Substitutions in a minibinder against a Nitrospira DUF2202 domain-containing protein

Target, the DUF2202 domain-containing protein from Nitrospira: MLDANTKAMVLEALMDEYKSRAFYRLVLNTFGEIRPFSNIVNAEETHARALELLCGHFGIPLPKDDWEKRLEPPSSILEACQAGVQGEHDNIAMYDRFLRQTKVPEVLTLFQRLQTASRQHHLPAFERCVARGGQFGRGAMPLGRFRADRPGRHGRLDDGKPGPQHA

Starting binder: MSEFEKALKEFLSDMLVILELYDKLDESDDDDDDDLEEALNDVEAYFGKTYEKIIETEEEEEE

Computed backbone of the complex, before any changes:
């Protein structure tokens, strides 16, 4: 059983991952399957799943994810990438706070890995997008295809949202 | 270390491999790099099996 403070941190982290996932899905729905969003949304899915596993292990009920109703699309891909940079900075700072406050091994392991993902992978990917002015995404070629048979995120969508599943 | 922590560390190690492949794809000039995409598909499939293994372990422990 987690103490109340550690439980609250796990739930805050999960809601942050839900928010990020919802934002990236909104970007993809608005602008198409563009990098880095098409890759990072899959990573945020796995981050949310890892936190959900942690919640299940410690008997924490999962909160509702209703972020999709509360977010507005960015006006451009560049604005979306700038928001991505800020979101990753906020996420890294959040884990800095959490890592000073919990000693539970499973929680420490997960928080450290998620912070590393943000610091080493996601933030640089969004910074590259900003440096490119928001150009050169996969979805930038509407009829030009690189591989029509790529599984993908495609992500052929049941209800219009991007999905990383191959089936 | 608990069995859950061991399984979680395996899951997170698989996630790191996926992230490195995403970086290579994002930096690639060739969006049709079949070798990178095949490697990514293989790791994602293995990742899904690791997730299901953790779920099975937790269900057994709740008996």
């Amino acid at each position: 059983m987690l103490d109340a403070n550690t439980k609250a941190m796990v739930l805050e982290a999960l809601m942050d991952e839900y928010k990020s996932r919802a934002f990236y899905r909104l970007v993809l729905n608005t602008f198409g399957e563009i990098r880095p969003f098409s890759n990072i949304v899959n990573a945020e899915e796995t981050h949310a799943r890892a936190l959900e596993l942690l919640c299940g292990h410690f008997g924490i009920p999962l909160p509702k994810d209703d972020w999709e109703k509360r977010l507005e699309p960015p006006s451009s891909i560049l604005e979306a990438c700038q928001a991505g940079v800020q979101g990753e900075h906020d996420n890294i700072a959040m884990y800095d706070r959490f890592l000073r406050q919990t000693k539970v091994p499973e929680v420490l392991t997960l928080f450290q890995r998620l912070q590393t993902a943000s610091r080493q992978h996601h933030l640089p990917a969004f910074e590259r997008c900003v440096a490119r002015g928001g150009q050169f995404g996969r979805g930038a070629m509407p009829l030009g295809r690189f591989r029509a048979d790529r599984p993908g995120r495609h992500g052929r969508l049941d209800d219009g949202k991007p999905g990383p599943q191959h089936a | 270390m608990s069995e859950f922590e061991k399984a979680l560390k395996e899951f997170l190690s698989d996630m790191l491999v996926i992230l490195e492949l995403y970086d290579k794809l994002d930096e690639s000039d060739d969006d049709d790099d079949d070798d990178l995409e095949e490697a990514l598909n293989d790791v994602e499939a293995y990742f899904g099996k690791t997730y299901e293994k953790i779920i099975e372990t937790e269900e057994e422990e709740e008996e």

All structures and outcomes here were computed, so every statement about binding is a prediction rather than a measurement.

Trial 1 combined binder substitutions L8F and D32E. L8 lay against target E106, and D32 had no lasting contact. The modelled interface was essentially unchanged in quality, and the start remained the running best. F8 also reached target A50, L53, L54 and L110, but the binder shifted and lost contacts near its N-terminus, perhaps cancelling the gain.

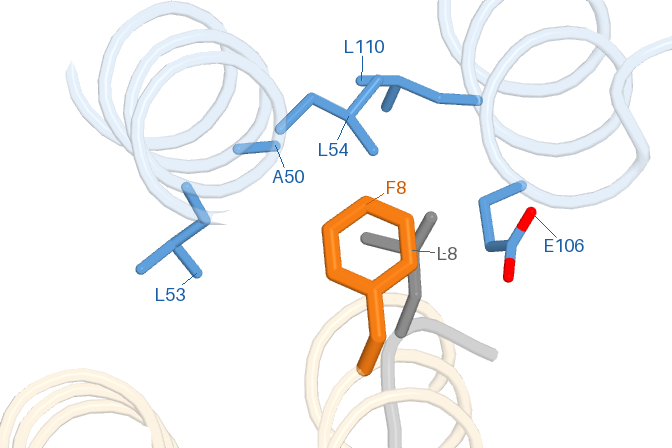
L8F beside target A50, L53, L54, E106 and L110, with the old side chain gray, the new one orange and target residues blue. Dashes in these pictures mark polar contacts in a single prediction; only those that persist from model to model count as bonds in the text.

Trial 2 made D23S, D32S and F47L. D23 hydrogen-bonded to target H121, D32 was free, and F47 rested on target T46. No real change was predicted, and none was kept. S23 preserved the hydrogen bond and L47 still met T46, so smaller side chains apparently sufficed.

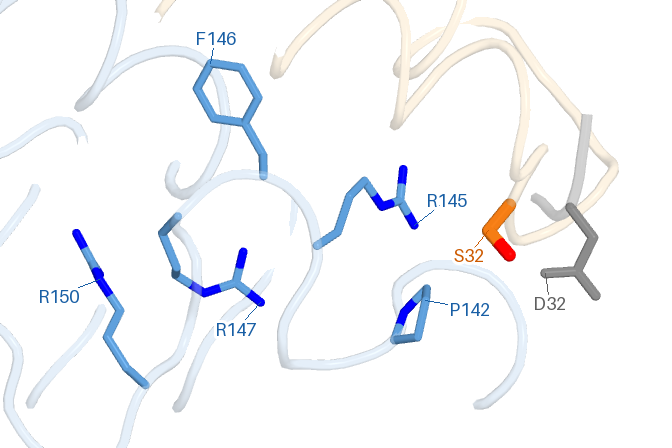
D32S near target P142, R145, F146, R147 and R150.

Trial 3 introduced L12D, Y22T and D31F. L12 sat against target T109, L110 and R113, Y22 against N39 and N42, and D31 grazed R138. The modelled interface deteriorated sharply, and the set was dropped. No reliable pose emerged. Placing a charge beside target L110 or removing the tyrosine ring could each have been costly.

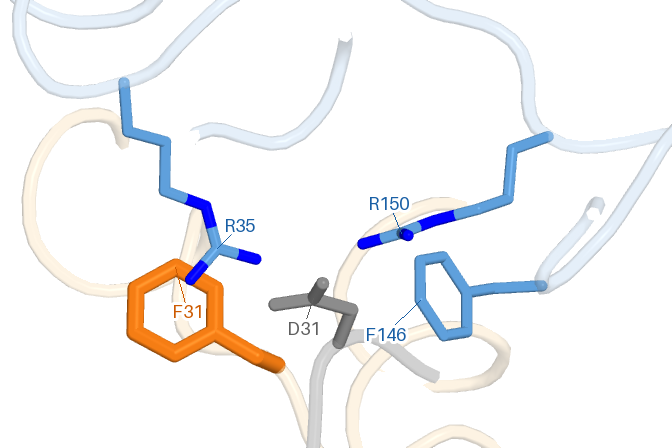
D31F, overlaid on the earlier pose, near target R35, F146 and R150.

Trial 4 tested E5I. E5 touched target P105 and the like-charged E106. The substitution was expected to hurt greatly and was discarded. The binder could not be placed with confidence, an outcome the old contacts did not explain, since a likely repulsion had been removed.

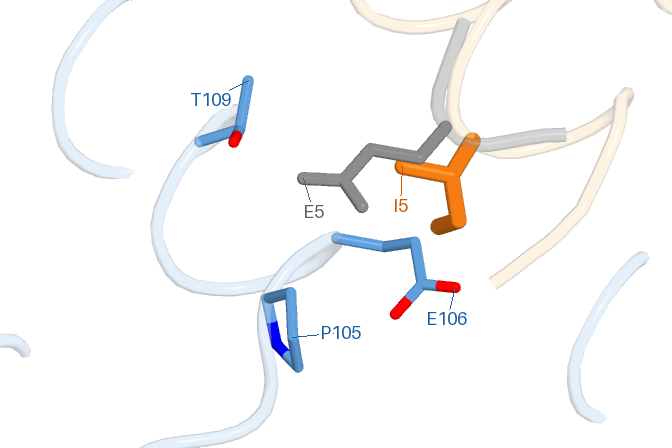
E5I, overlaid on the earlier pose, near target P105, E106 and T109.

Trial 5 brought together L40M, E61L and E62L. Of the old residues, only E62 brushed the target, at G56. The prediction hardly moved, so the start stood. None of the new side chains found a steady partner, which probably left the added hydrophobic surface unused.

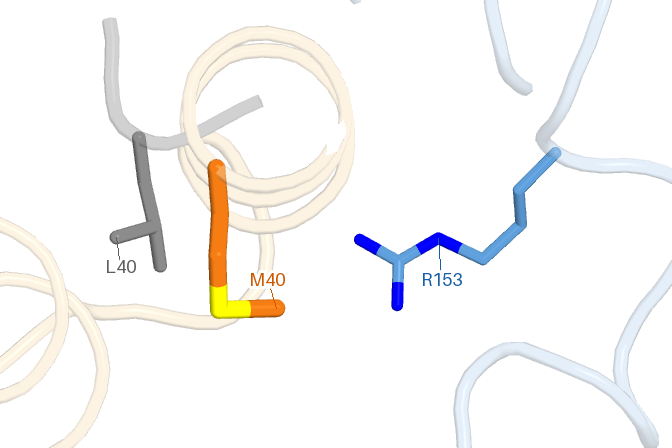
L40M near target R153.

Trial 6 paired D23E with I54L. D23 bonded to target H121, and I54 leaned on target L53. The modelled interface deteriorated, and both were rejected. The pose became uncertain. Although both substitutions preserved chemical character, a longer acid or differently branched side chain may have fitted poorly.

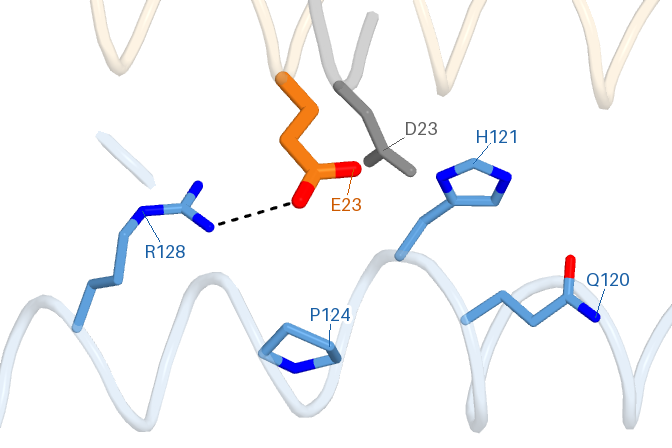
D23E near target Q120, H121, P124 and R128.

Trial 7 tested L19D. L19 lay against target A117 and H121. The modelled interface improved greatly, and this design became the running best. D19 retained those neighbours and hydrogen-bonded to target H47 and H122, while a shift brought binder M15 and I18 onto target T46. A short carboxylate probably suited this histidine-rich spot because it could accept hydrogen bonds that leucine could not.

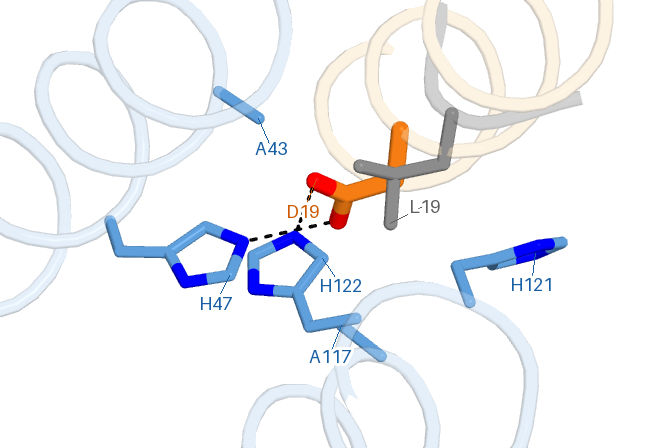
L19D among target A43, H47, A117, H121 and H122.

Trial 8 added L16Q and E37L. L16 contacted target R113 and A117, while E37 skimmed R145 and R150. The pair was expected to hurt and was not retained. Q16 only grazed R113, L37 found no partner, and D19 lost its bond to target H122. Reduced nonpolar packing at position 16 was one plausible cause.

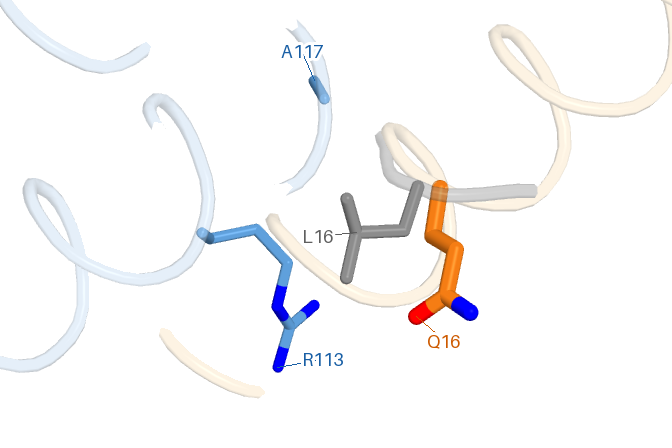
L16Q beside target R113 and A117.

Trial 9 reversed a charge with E27R. E27 formed a salt bridge with target R128. The modelled interface held about level, leaving the running best in place. R27 still lay against R128 despite their like charges, suggesting that this bridge was dispensable here.

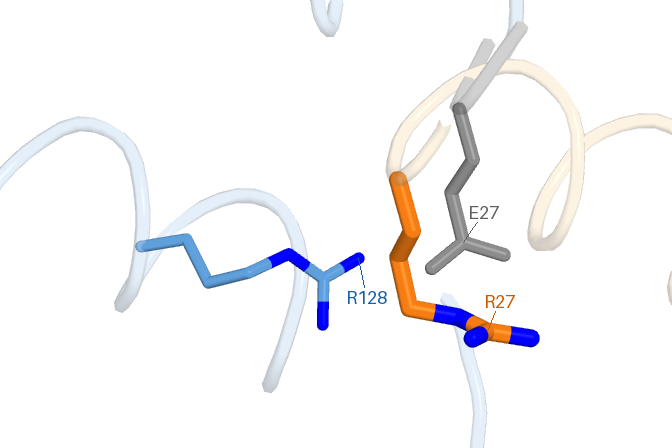
E27R beside target R128.

Trial 10 tested L40I, at a position without steady target contact. The modelled interface deteriorated, and leucine stayed. I40 was equally detached, but binder M15 lost target R113 and D19 lost H122. Those losses had also occurred harmlessly in trial 9, so the contacts gave no clear explanation.

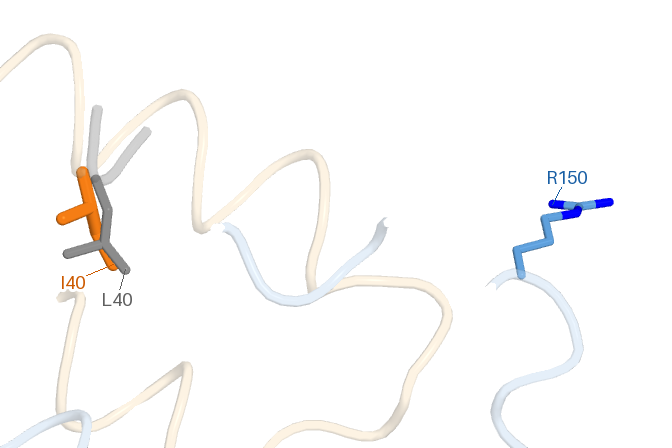
L40I near target R150.

Trial 11 combined K9I, E20R and E58K. K9 touched target T109, E20 touched H121, and E58 hydrogen-bonded to H57. Together they were expected to hurt badly, and all were dropped. I9 lost contact, R20 scarcely reached H121, and K58 bonded to the backbone of target G56. Binder M15 and I18 also lost packing, so the damage may have spread to the centre of the interface.

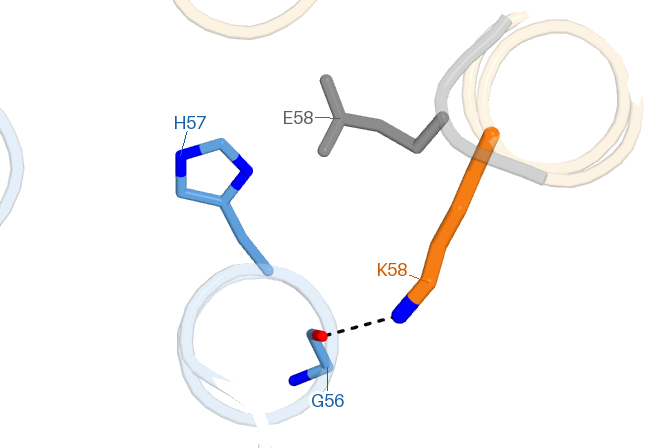
E58K near target G56 and H57.

Trial 12 made D33A, N41D and Y51H. Only Y51 had steady contacts, with target R49 and L53. The modelled interface improved, and all three joined L19D in the running best. H51 kept the same partners, while A33 and D41 merely brushed target L143 and K161. Such small contact changes identified neither the cause nor the responsible substitution.

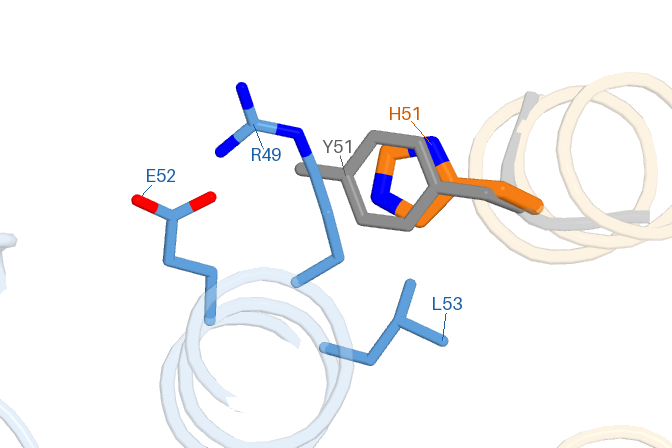
Y51H near target R49, E52 and L53.

Trial 13 paired E5Q with E27R. E5 sat near target E106, and E27 bridged to R128. The pair was expected to hurt, so it was set aside. Q5 still touched E106 and R27 faced R128, but binder E20 lost contact with target H121 and D23 lost its bond there. Since E27R alone had been neutral on an earlier design, and E5I harmful, suspicion fell on replacing E5.

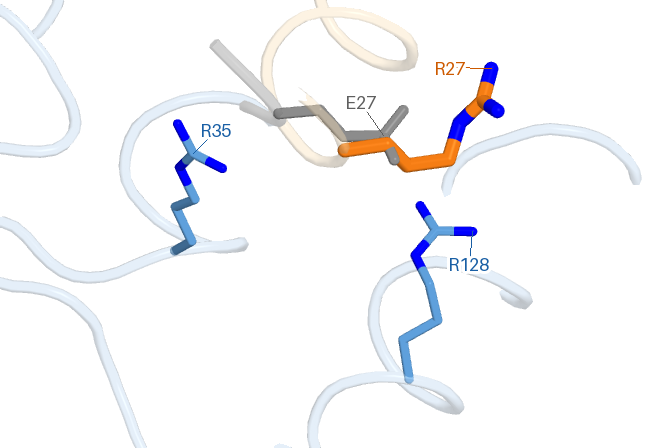
E27R near target R35 and R128.

Trial 14 tested E44M. E44 lightly touched target N42 and R147. The substitution was expected neither to help nor to hurt, and was left out. M44 settled on target T46, perhaps adding little because other binder residues already covered it.

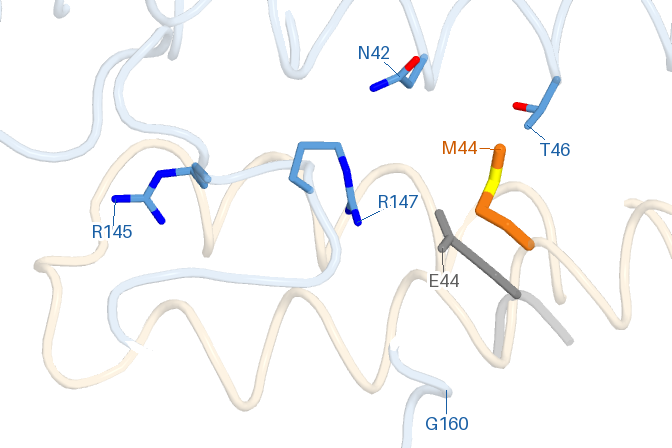
E44M near target N42, T46, R145, R147 and G160.

Trial 15 combined L8F with E58I. L8 touched target E106, and E58 hydrogen-bonded to H57. The modelled interface improved, and both were carried into the running best. F8 spread across target A50, L53, L54, E106 and L110, while I58 lay on L53, G56 and H57. Fuller burial of this largely nonpolar patch probably helped. L8F had brought no gain in trial 1, however, so the benefit may have depended on I58 or the intervening substitutions.

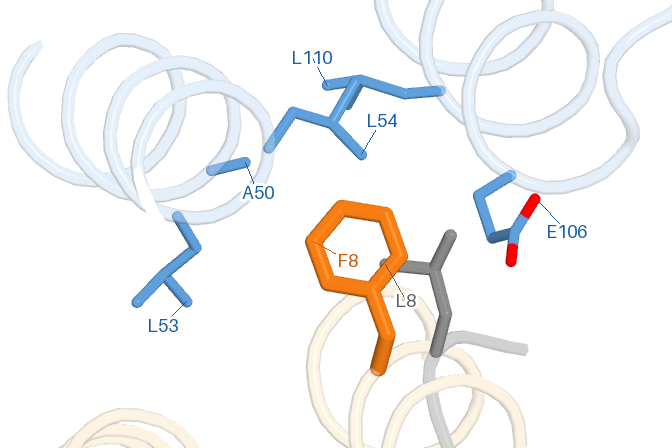
L8F against target A50, L53, L54, E106 and L110.

Trial 16 tested L12Y. L12 rested on target L110. A large deterioration of the modelled interface followed, and leucine was retained. Y12 touched target T109, L110 and R113 and hydrogen-bonded to the backbone of E106 and L110. Despite the extra contacts, its bulk and polar tip probably suited the site poorly, consistent with a preference for leucine in trial 3.

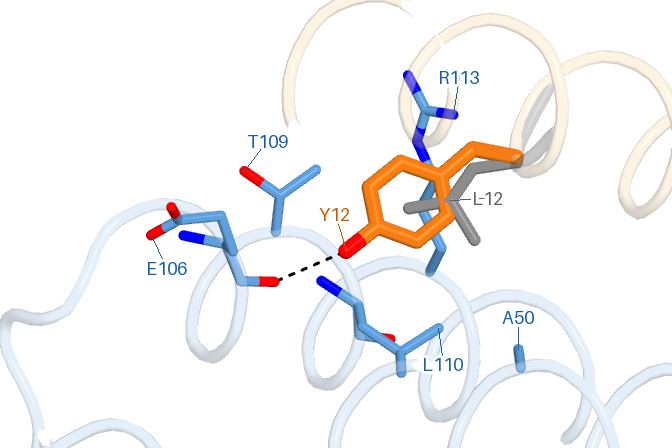
L12Y among target A50, E106, T109, L110 and R113.

Trial 17 made K53R, where the binder's lysine had no lasting target contact. The prediction stayed about the same, as did the running best. R53 also found no partner, as might be expected of a like-for-like exchange away from the interface, though binder F8 and I58 slipped off target L53.

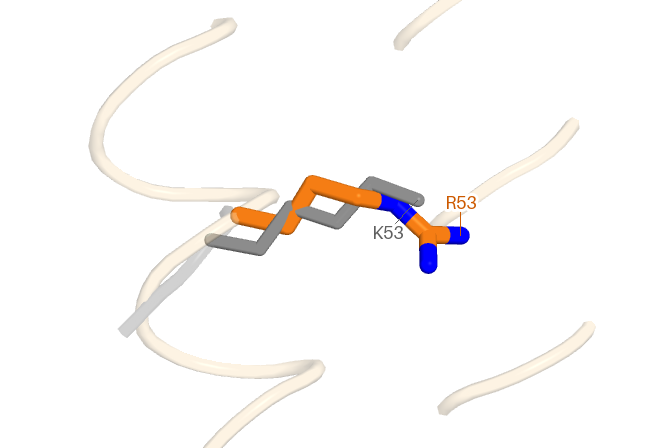
K53R, with no target residue close enough to draw.

Trial 18 tested G48N. G48 made no steady contact with the target. The modelled interface neither improved nor deteriorated appreciably, and glycine stayed. N48 hydrogen-bonded to target R49 and binder D41 bridged to target R153, but these probably exposed polar contacts seemed to add little.

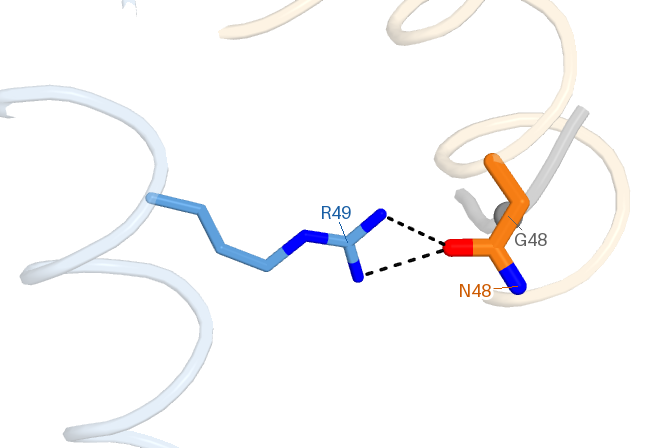
G48N beside target R49.

The best design came from trial 15 and carried L8F, L19D, D33A, N41D, Y51H and E58I. Its modelled interface was confident and greatly improved over the start.

Final binder: MSEFEKAFKEFLSDMLVIDELYDKLDESDDDDADDLEEALDDVEAYFGKTHEKIIETIEEEEE

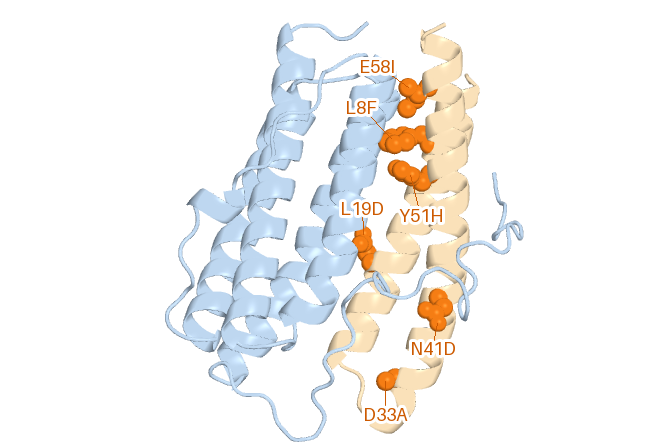
The whole final complex, with the target pale blue, the binder pale orange and side chains differing from the start as orange spheres.

The predictions favored a short acid at binder position 19, hydrogen-bonding to target H47, the clearest gain from a single substitution. They also favored nonpolar cover of target A50, L53, L54 and L110, supplied by binder F8, F11, L12, I54, I55 and I58, although F8 and I58 helped only as a tested pair. Binder M15, I18 and F47 covered target T46, and Y22 lay on N39 and N42. Acids at binder positions 23, 26 and 27 faced target R128, though the charges at 23 and 27 appeared negotiable.

The predictions argued against tyrosine at position 12, isoleucine at 40 and replacing E5, despite its like-charged neighbour. With less certainty, they disfavored polar replacements for L12 or L16, shrinking Y22 and positive charges at 20 and 58. Extra contacts at the edge of the interface were not by themselves enough to improve predicted binding.